Our target was the NIF system FeS cluster assembly NifU N-terminal domain-containing protein.

Its sequence was: MNKDFDQFVDNLQKEIIKKEIKDHNEKIVDLFHNPINMGKPPDEDITVFEERRGGPKGYFLGLYLMIEDKLIIKAHFETDGCGVMVAIGSQLTLLLEGKSIESAENLKPEEIDKALMGVPQDEFHCIDLAIETLKSIIKKYTYK

The starting minibinder was: SFEKELEKFLDKGSNKKEVAREVIKRALESGKKYFTEEFLRRLADNFDMSLEEMKEIYKEVLNQ

The two are predicted to dock like this:
Amino acid sequence: MNKDFDQFVDNLQKEIIKKEIKDHNEKIVDLFHNPINMGKPPDEDITVFEERRGGPKGYFLGLYLMIEDKLIIKAHFETDGCGVMVAIGSQLTLLLEGKSIESAENLKPEEIDKALMGVPQDEFHCIDLAIETLKSIIKKYTYK
Amino acid sequence: SFEKELEKFLDKGSNKKEVAREVIKRALESGKKYFTEEFLRRLADNFDMSLEEMKEIYKEVLNQ
């Protein structure tokens, strides 16, 4: 495979990205391609986690937190869902890092939506899954 | 068109699966971090393949 094939690959990716931006926005699509904190960390870096499958599409979301002195010092996620789930997972981890457990417990779906510059209405269930997963983690950590 | 461009590469003894595999490899090598299911579905549509076939190819590439 040669330079012509490299250009074929590049053009194909560009066309797909254009369709993604049309269906979403540039902020969300940037996170589609440059996810943040994606991938299950090593077990020694996990204080508490929750893996949940839910919503009308049955998407998987794993959320993995490293907590020290009731502060979330690092967050990771994994998903098999659509690109919106990847964007939401990335944005959720960014919103969580540095927060106390109490602050994280009070995180509202609207904060994720606003940080992503608006999630399409028919994909808002992905935000709900993320919030439900977060609440489950905090319950696990607090009440065992 | 995509079909005309794809045809250029099929004549080298490669089938659609082999070309799709190489597309995924080259994209990852060029800096793409991962493929979402939505991206794989659009990719599969371009190759006239099922999403399941494209997901299998992606898994194979990741396990090499």

All structures and binding effects here were computed, not measured, and may be mistaken.

The first mutant changed binder Leu6 to Phe and Ala27 to Asn, and its predicted interaction with the target suffered badly. Leu6, in helix 1, had only grazed target Phe8, and Ala27, in helix 2, had hardly reached target Val9 and Gln13. The mutant could not be placed reliably on the target, so neither replacement could be singled out. The starting design remained our reference, the best design so far.

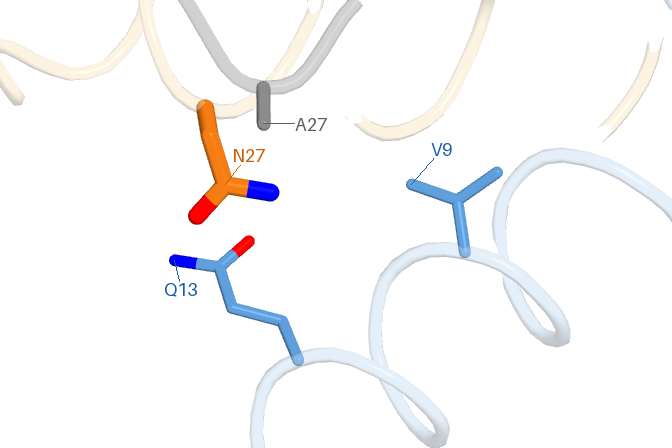
Ala27 to Asn is shown near target Val9 and Gln13, with the old side chain gray, the new one orange and target residues blue. These views use one predicted model apiece and draw its polar contacts as dashes; the text counts only contacts that most of the models share.

Next came Val19 to Met with Leu43 to Phe, and modelled binding moved downward. Val19, in helix 2, had rested on target Phe5, and Leu43, in helix 3, on target Leu12 and Ile16. Larger side chains may have crowded these hydrophobic contacts, but there was no dependable structure to check.

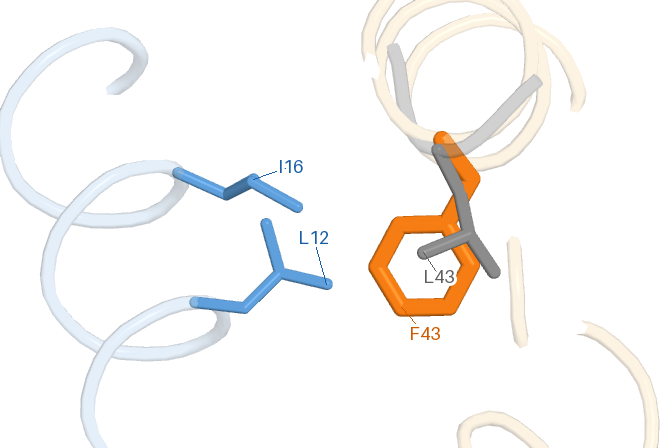
Leu43 to Phe is shown with target Leu12 and Ile16.

Changing Glu22 to Asp made for an essentially unchanged binder in the prediction. Both acids lay against target Met1 and Phe5, so this helix 2 position apparently did not need glutamate's extra carbon. We kept the reference.

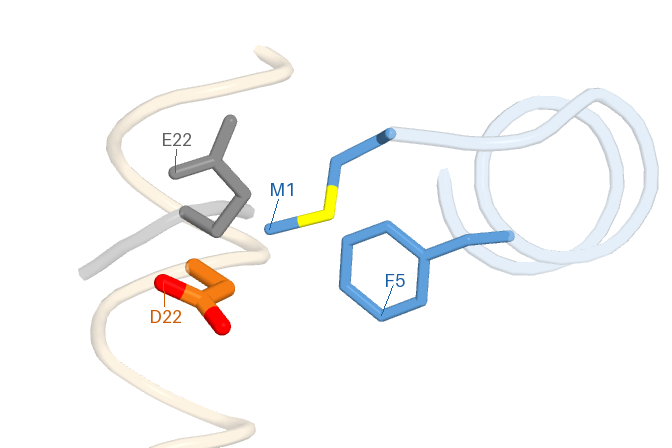
Glu22 to Asp is shown with target Met1 and Phe5.

Our model suggested that Arg42 to Pro severely hindered recognition of the target. The arginine had reached from helix 3 across target Ile16 and Lys19 and formed a salt bridge with Asp23. The mutant's placement was uncertain, but proline lacks a backbone amide hydrogen and may have disrupted the helix.

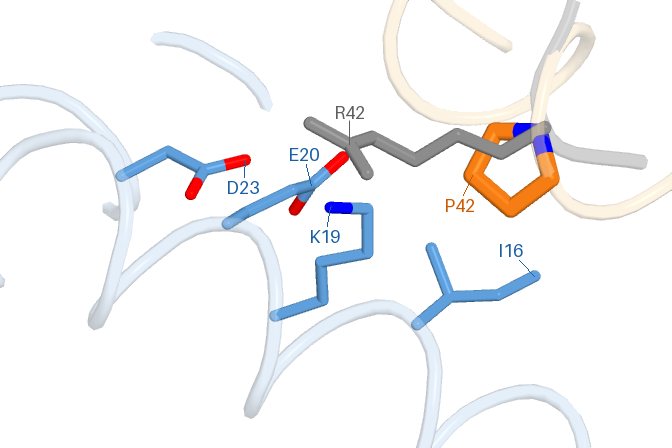
Arg42 to Pro is shown with target Ile16, Lys19, Glu20 and Asp23.

Modeling suggested that, upon changing Val19 to Ser, the binder lost much of its affinity. No trustworthy complex emerged. A small polar serine was probably a poor substitute for valine against the ring of target Phe5.

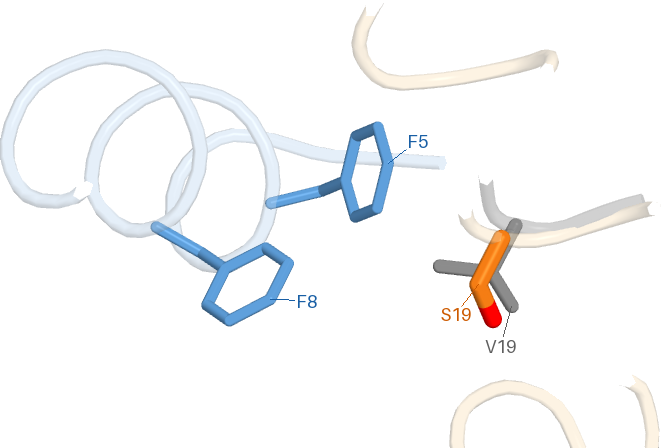
Val19 to Ser is laid onto the reference's pose, beside target Phe5 and Phe8.

As for Glu22 to Tyr, that mutant was predicted to bind far more loosely, and its position on the target was unresolved. Since aspartate had been tolerated beside target Met1 and Phe5, the ring's bulk was a plausible cause.

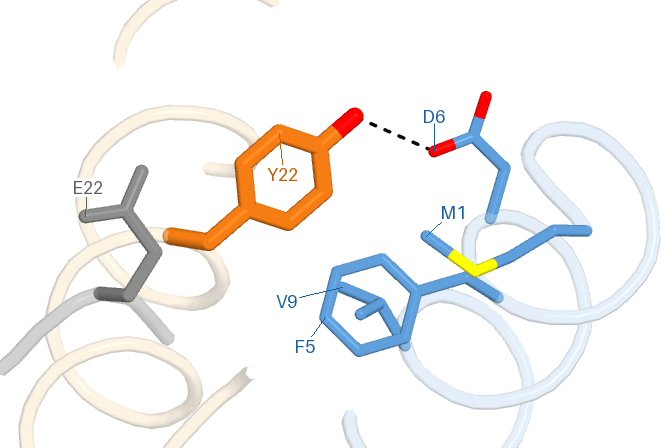
Glu22 to Tyr is shown with target Met1, Phe5, Asp6 and Val9.

With Lys32 to Thr and Arg42 to Trp together, the computed interaction suffered greatly. Lys32, in the binder's loop, had hydrogen-bonded to target His33, while Arg42 had paired with target Asp23. Threonine has less reach and tryptophan is bulky and uncharged, but without a reliable complex we could not divide the blame.

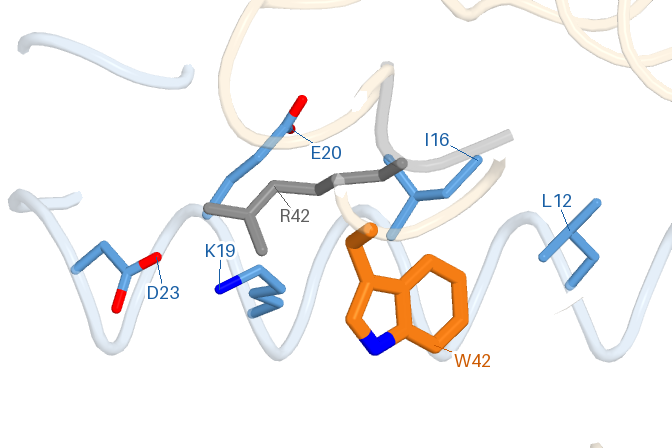
Arg42 to Trp is shown with target Leu12, Ile16, Lys19, Glu20 and Asp23.

After Ala27 to Ser and Tyr34 to Trp, modelled binding moved neither clearly up nor down. The serine gained a hydrogen bond to target Gln13. In the loop, tyrosine's hydrogen bond to the backbone of target Phe32 gave way to tryptophan packing against target Met38 and Val86. These effects may have been small or offsetting, and neither replacement was kept.

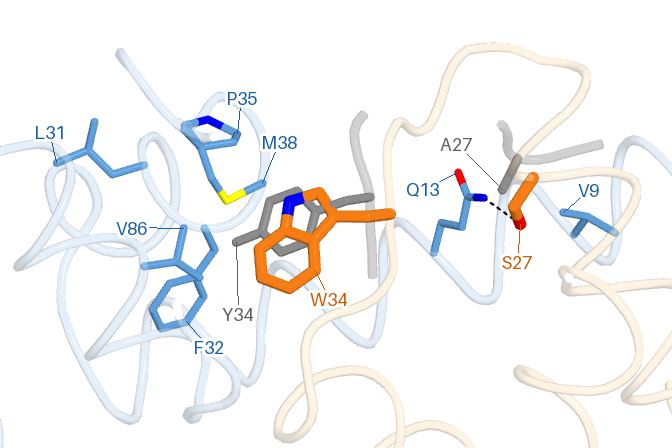
Tyr34 to Trp and Ala27 to Ser are shown with target Gln13, Phe32, Met38 and Val86.

Tyr34 to Met made for a binder of about the same predicted strength. Methionine also traded the bond to target Phe32 for contact with Met38 and Val86, suggesting that hydrophobic packing could compensate, even without a ring. The reference stood.

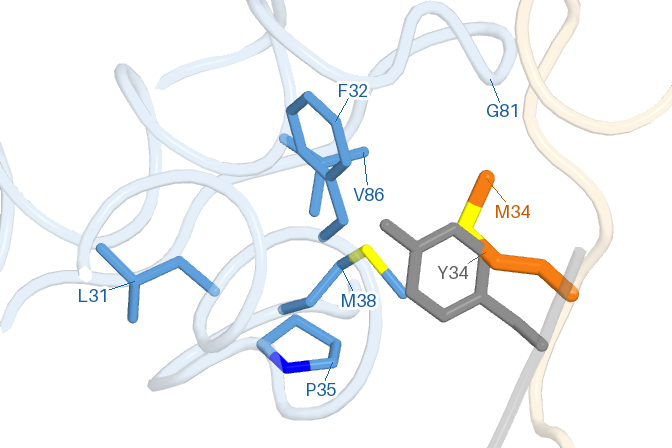
Tyr34 to Met is shown with target Phe32, Pro35, Met38 and Val86.

Our model suggested that Ala27 to Met enhanced recognition of the target. Where alanine had just brushed target Val9 and Gln13, methionine settled against both and reached Leu12. Its long, flexible side chain seemed to fill vacant space along the target helix. This mutant became the reference.

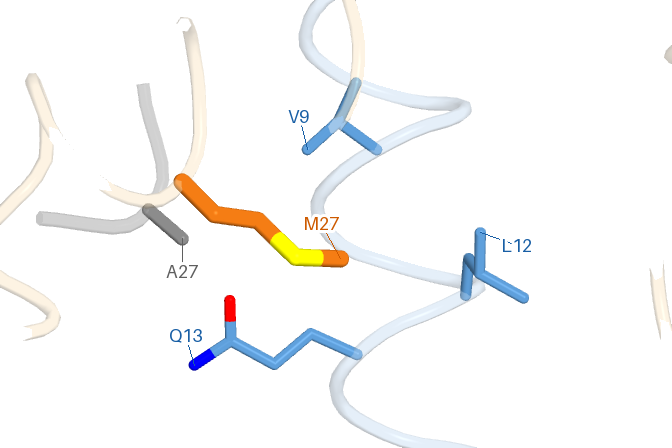
Ala27 to Met is shown with target Val9, Leu12 and Gln13.

Upon changing Arg42 to His, the binder roughly retained its predicted affinity. Histidine stayed against target Ile16 and Lys19 but lost Glu20 and the salt bridge to Asp23. Binder Tyr34 also lost the contacts it had in this reference with target Pro35 and Val86. The salt bridge thus looked dispensable, making its loss an unlikely explanation for the proline result. The reference kept arginine.

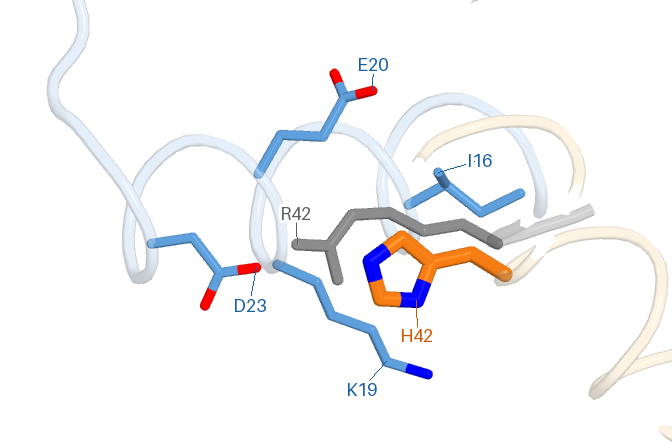
Arg42 to His is shown with target Ile16, Lys19, Glu20 and Asp23.

Turning to Glu22 to Pro with Asn46 to Val, this mutant was predicted to bind more tightly. Proline touched target Met1 and Phe5, where the reference's glutamate had touched only Phe5. Valine, in helix 3, gave target Leu12 a nonpolar partner in place of an amide.

Elsewhere, binder Arg26 left target Phe5, gaining packing against Asp6 and a salt bridge to Asp10, while binder Val19 and Leu43 lost contact with target Phe5 and Ile16, respectively. Either replacement might have helped by matching a hydrophobic surface, and both went into the new reference.

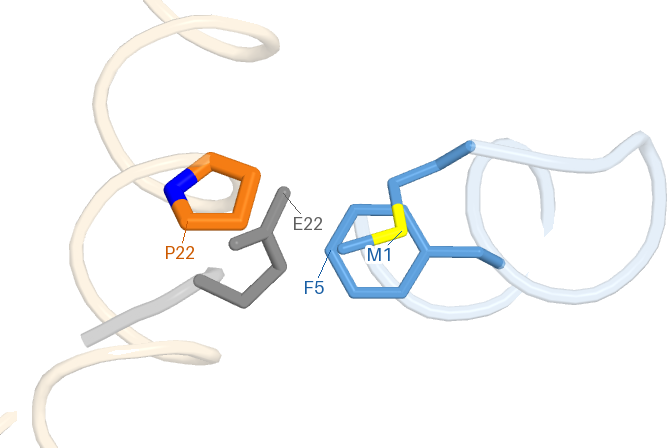
Glu22 to Pro is shown with target Met1 and Phe5.

With Lys32 to Gln, the predicted interaction benefited greatly. Lysine had hydrogen-bonded to target His33; glutamine kept that bond, lay against the histidine and also bonded to target Gln13. Its amide, both a donor and an acceptor, seemed well suited to bridging them. Binder Val19 regained target Phe5, binder Arg26 bonded to the backbone of target Asp6, and the backbone of binder Met27 bonded to target Gln13. This mutant became the reference.

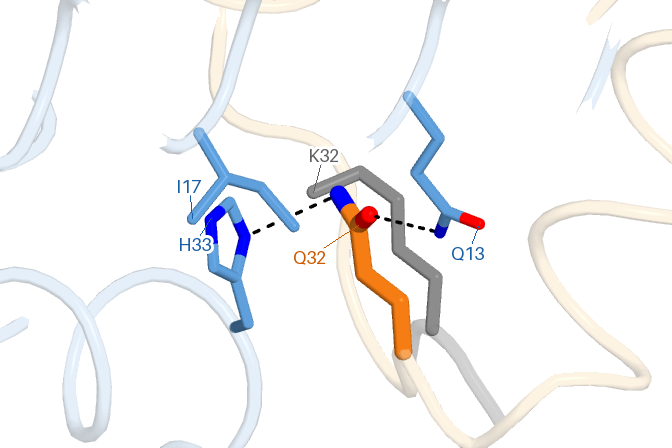
Lys32 to Gln is shown with target Gln13, Ile17 and His33.

Per the model, binding after Met27 to Ser moved downward. The backbone hydrogen bond to target Gln13 survived, but the packing against Val9, Leu12 and Gln13 vanished. New contacts from binder Phe39 to target Gln13 and binder Arg42 to target Lys19 apparently could not make up for it.

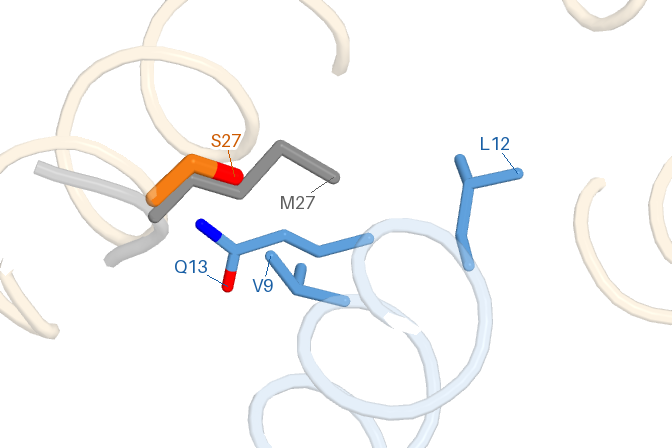
Met27 to Ser is shown with target Val9, Leu12 and Gln13.

Phe9 to Trp with Tyr34 to Thr made for a worse predicted binder. In helix 1, tryptophan kept target Asp4 and Phe5 but exchanged Phe8 for Asn2. In the loop, threonine stayed against target Pro35 and added contacts with His33, yet fell short of Met38 and Val86. Both replacements gave up hydrophobic contact, so either could have been responsible.

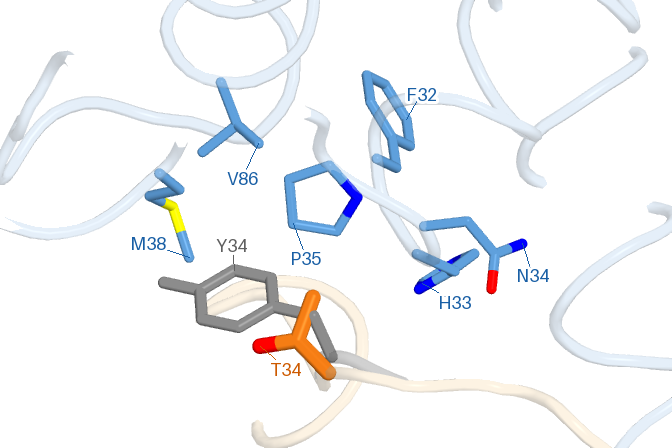
Tyr34 to Thr is shown with target His33, Pro35, Met38 and Val86.

Our model suggested that Gln32 to Asn hindered recognition. Asparagine still leaned on target His33, but the hydrogen bonds to Gln13 and His33 were gone. The same amide on a side chain one carbon shorter presumably could not span the gap.

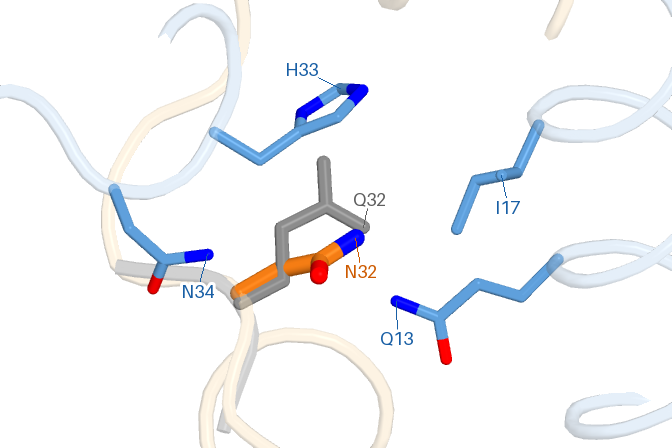
Gln32 to Asn is shown with target Gln13, Ile17, His33 and Asn34.

Upon changing Lys33 to Phe and Thr36 to Ser, both in the loop, the binder lost a great deal of computed affinity. Lys33 had shared a backbone hydrogen bond with target His33, which phenylalanine merely skimmed. Thr36 had nestled against target Phe32 and Gly83, whereas serine bonded to target Glu20. Binder Glu38 also let go of target Cys82 and Gly83. The loop may have been unseated, though we could not tell by which replacement.

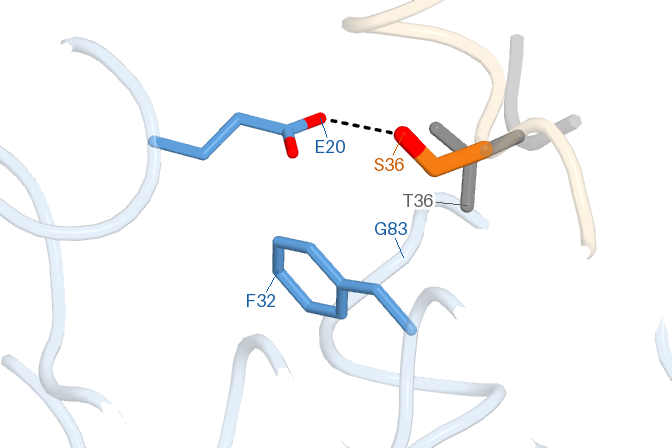
Thr36 to Ser is shown with target Glu20, Phe32 and Gly83.

As for Met27 to Leu, the mutant was expected to bind more loosely. Leucine still met target Val9 and Gln13, but missed Leu12 and lost the backbone hydrogen bond to Gln13. Binder Val19 slipped off target Phe5, and binder Arg26 lost its bond to the backbone of target Asp6. Hydrophobicity alone seemed insufficient without methionine's unbranched reach.

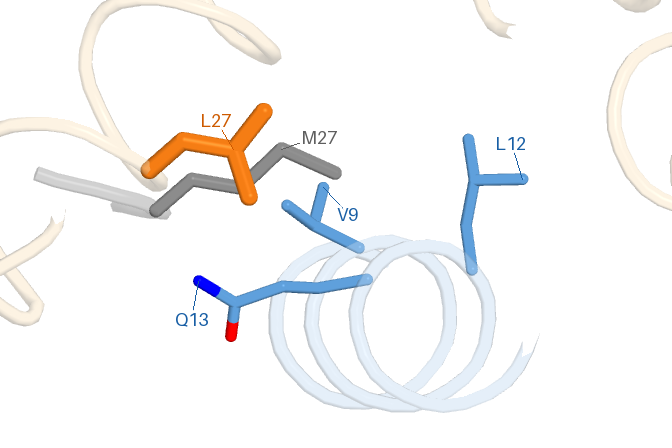
Met27 to Leu is shown with target Val9, Leu12 and Gln13.

With Gln32 to Asn and Glu38 to Phe, the modelled interaction suffered severely. Asparagine again lost the hydrogen bonds to target Gln13 and His33. Glu38, in helix 3, had touched target Cys82 and bonded to the backbone of Gly83; phenylalanine lay instead against target Ile16, Lys19 and Glu20, and binder Arg42 lost its salt bridge. Because asparagine alone had cost less, the additional damage probably came from Glu38 to Phe.

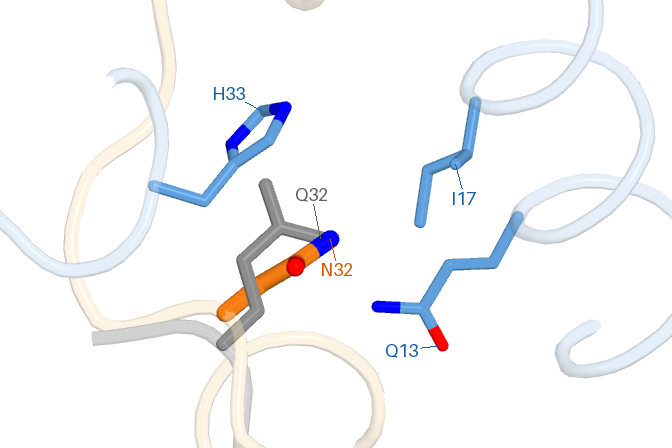
Gln32 to Asn is shown with target Gln13, Ile17 and His33.

The best design overall therefore carried Glu22 to Pro, Ala27 to Met, Lys32 to Gln and Asn46 to Val. It was predicted to bind far better than the start, with a confidently modelled interface.

Its sequence was: SFEKELEKFLDKGSNKKEVARPVIKRMLESGQKYFTEEFLRRLADVFDMSLEEMKEIYKEVLNQ

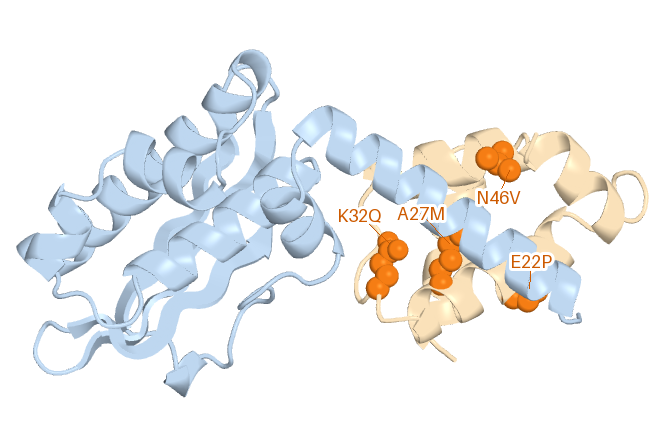
The whole final complex is shown with the target pale blue, the binder pale orange and side chains that differ from the start as orange spheres.

So what did this target want? The predictions favored a hydrophobic face against target Phe5, Phe8, Val9, Leu12 and Ile16, supplied by binder Phe2, Phe9, Val19, Val23, Phe39 and Leu43 and extended by a long, flexible methionine at 27. They favored binder Pro22 and Val46 as a pair, and strongly favored glutamine at 32, long enough to link target Gln13 and His33. Binder Arg26 paired with target Asp6 and Asp10, although it was never varied. Binder position 34 accepted large side chains that reached target Met38 and Val86, and position 42 accepted histidine as well as arginine.

In the binder, the predictions disfavored serine at 19, tyrosine at 22, proline at 42 and shorter side chains at 27 or 32. With less certainty, since those replacements came in pairs, they also favored preserving Lys33, Thr36 and Glu38, which held the binder against target Phe32, His33, Cys82 and Gly83.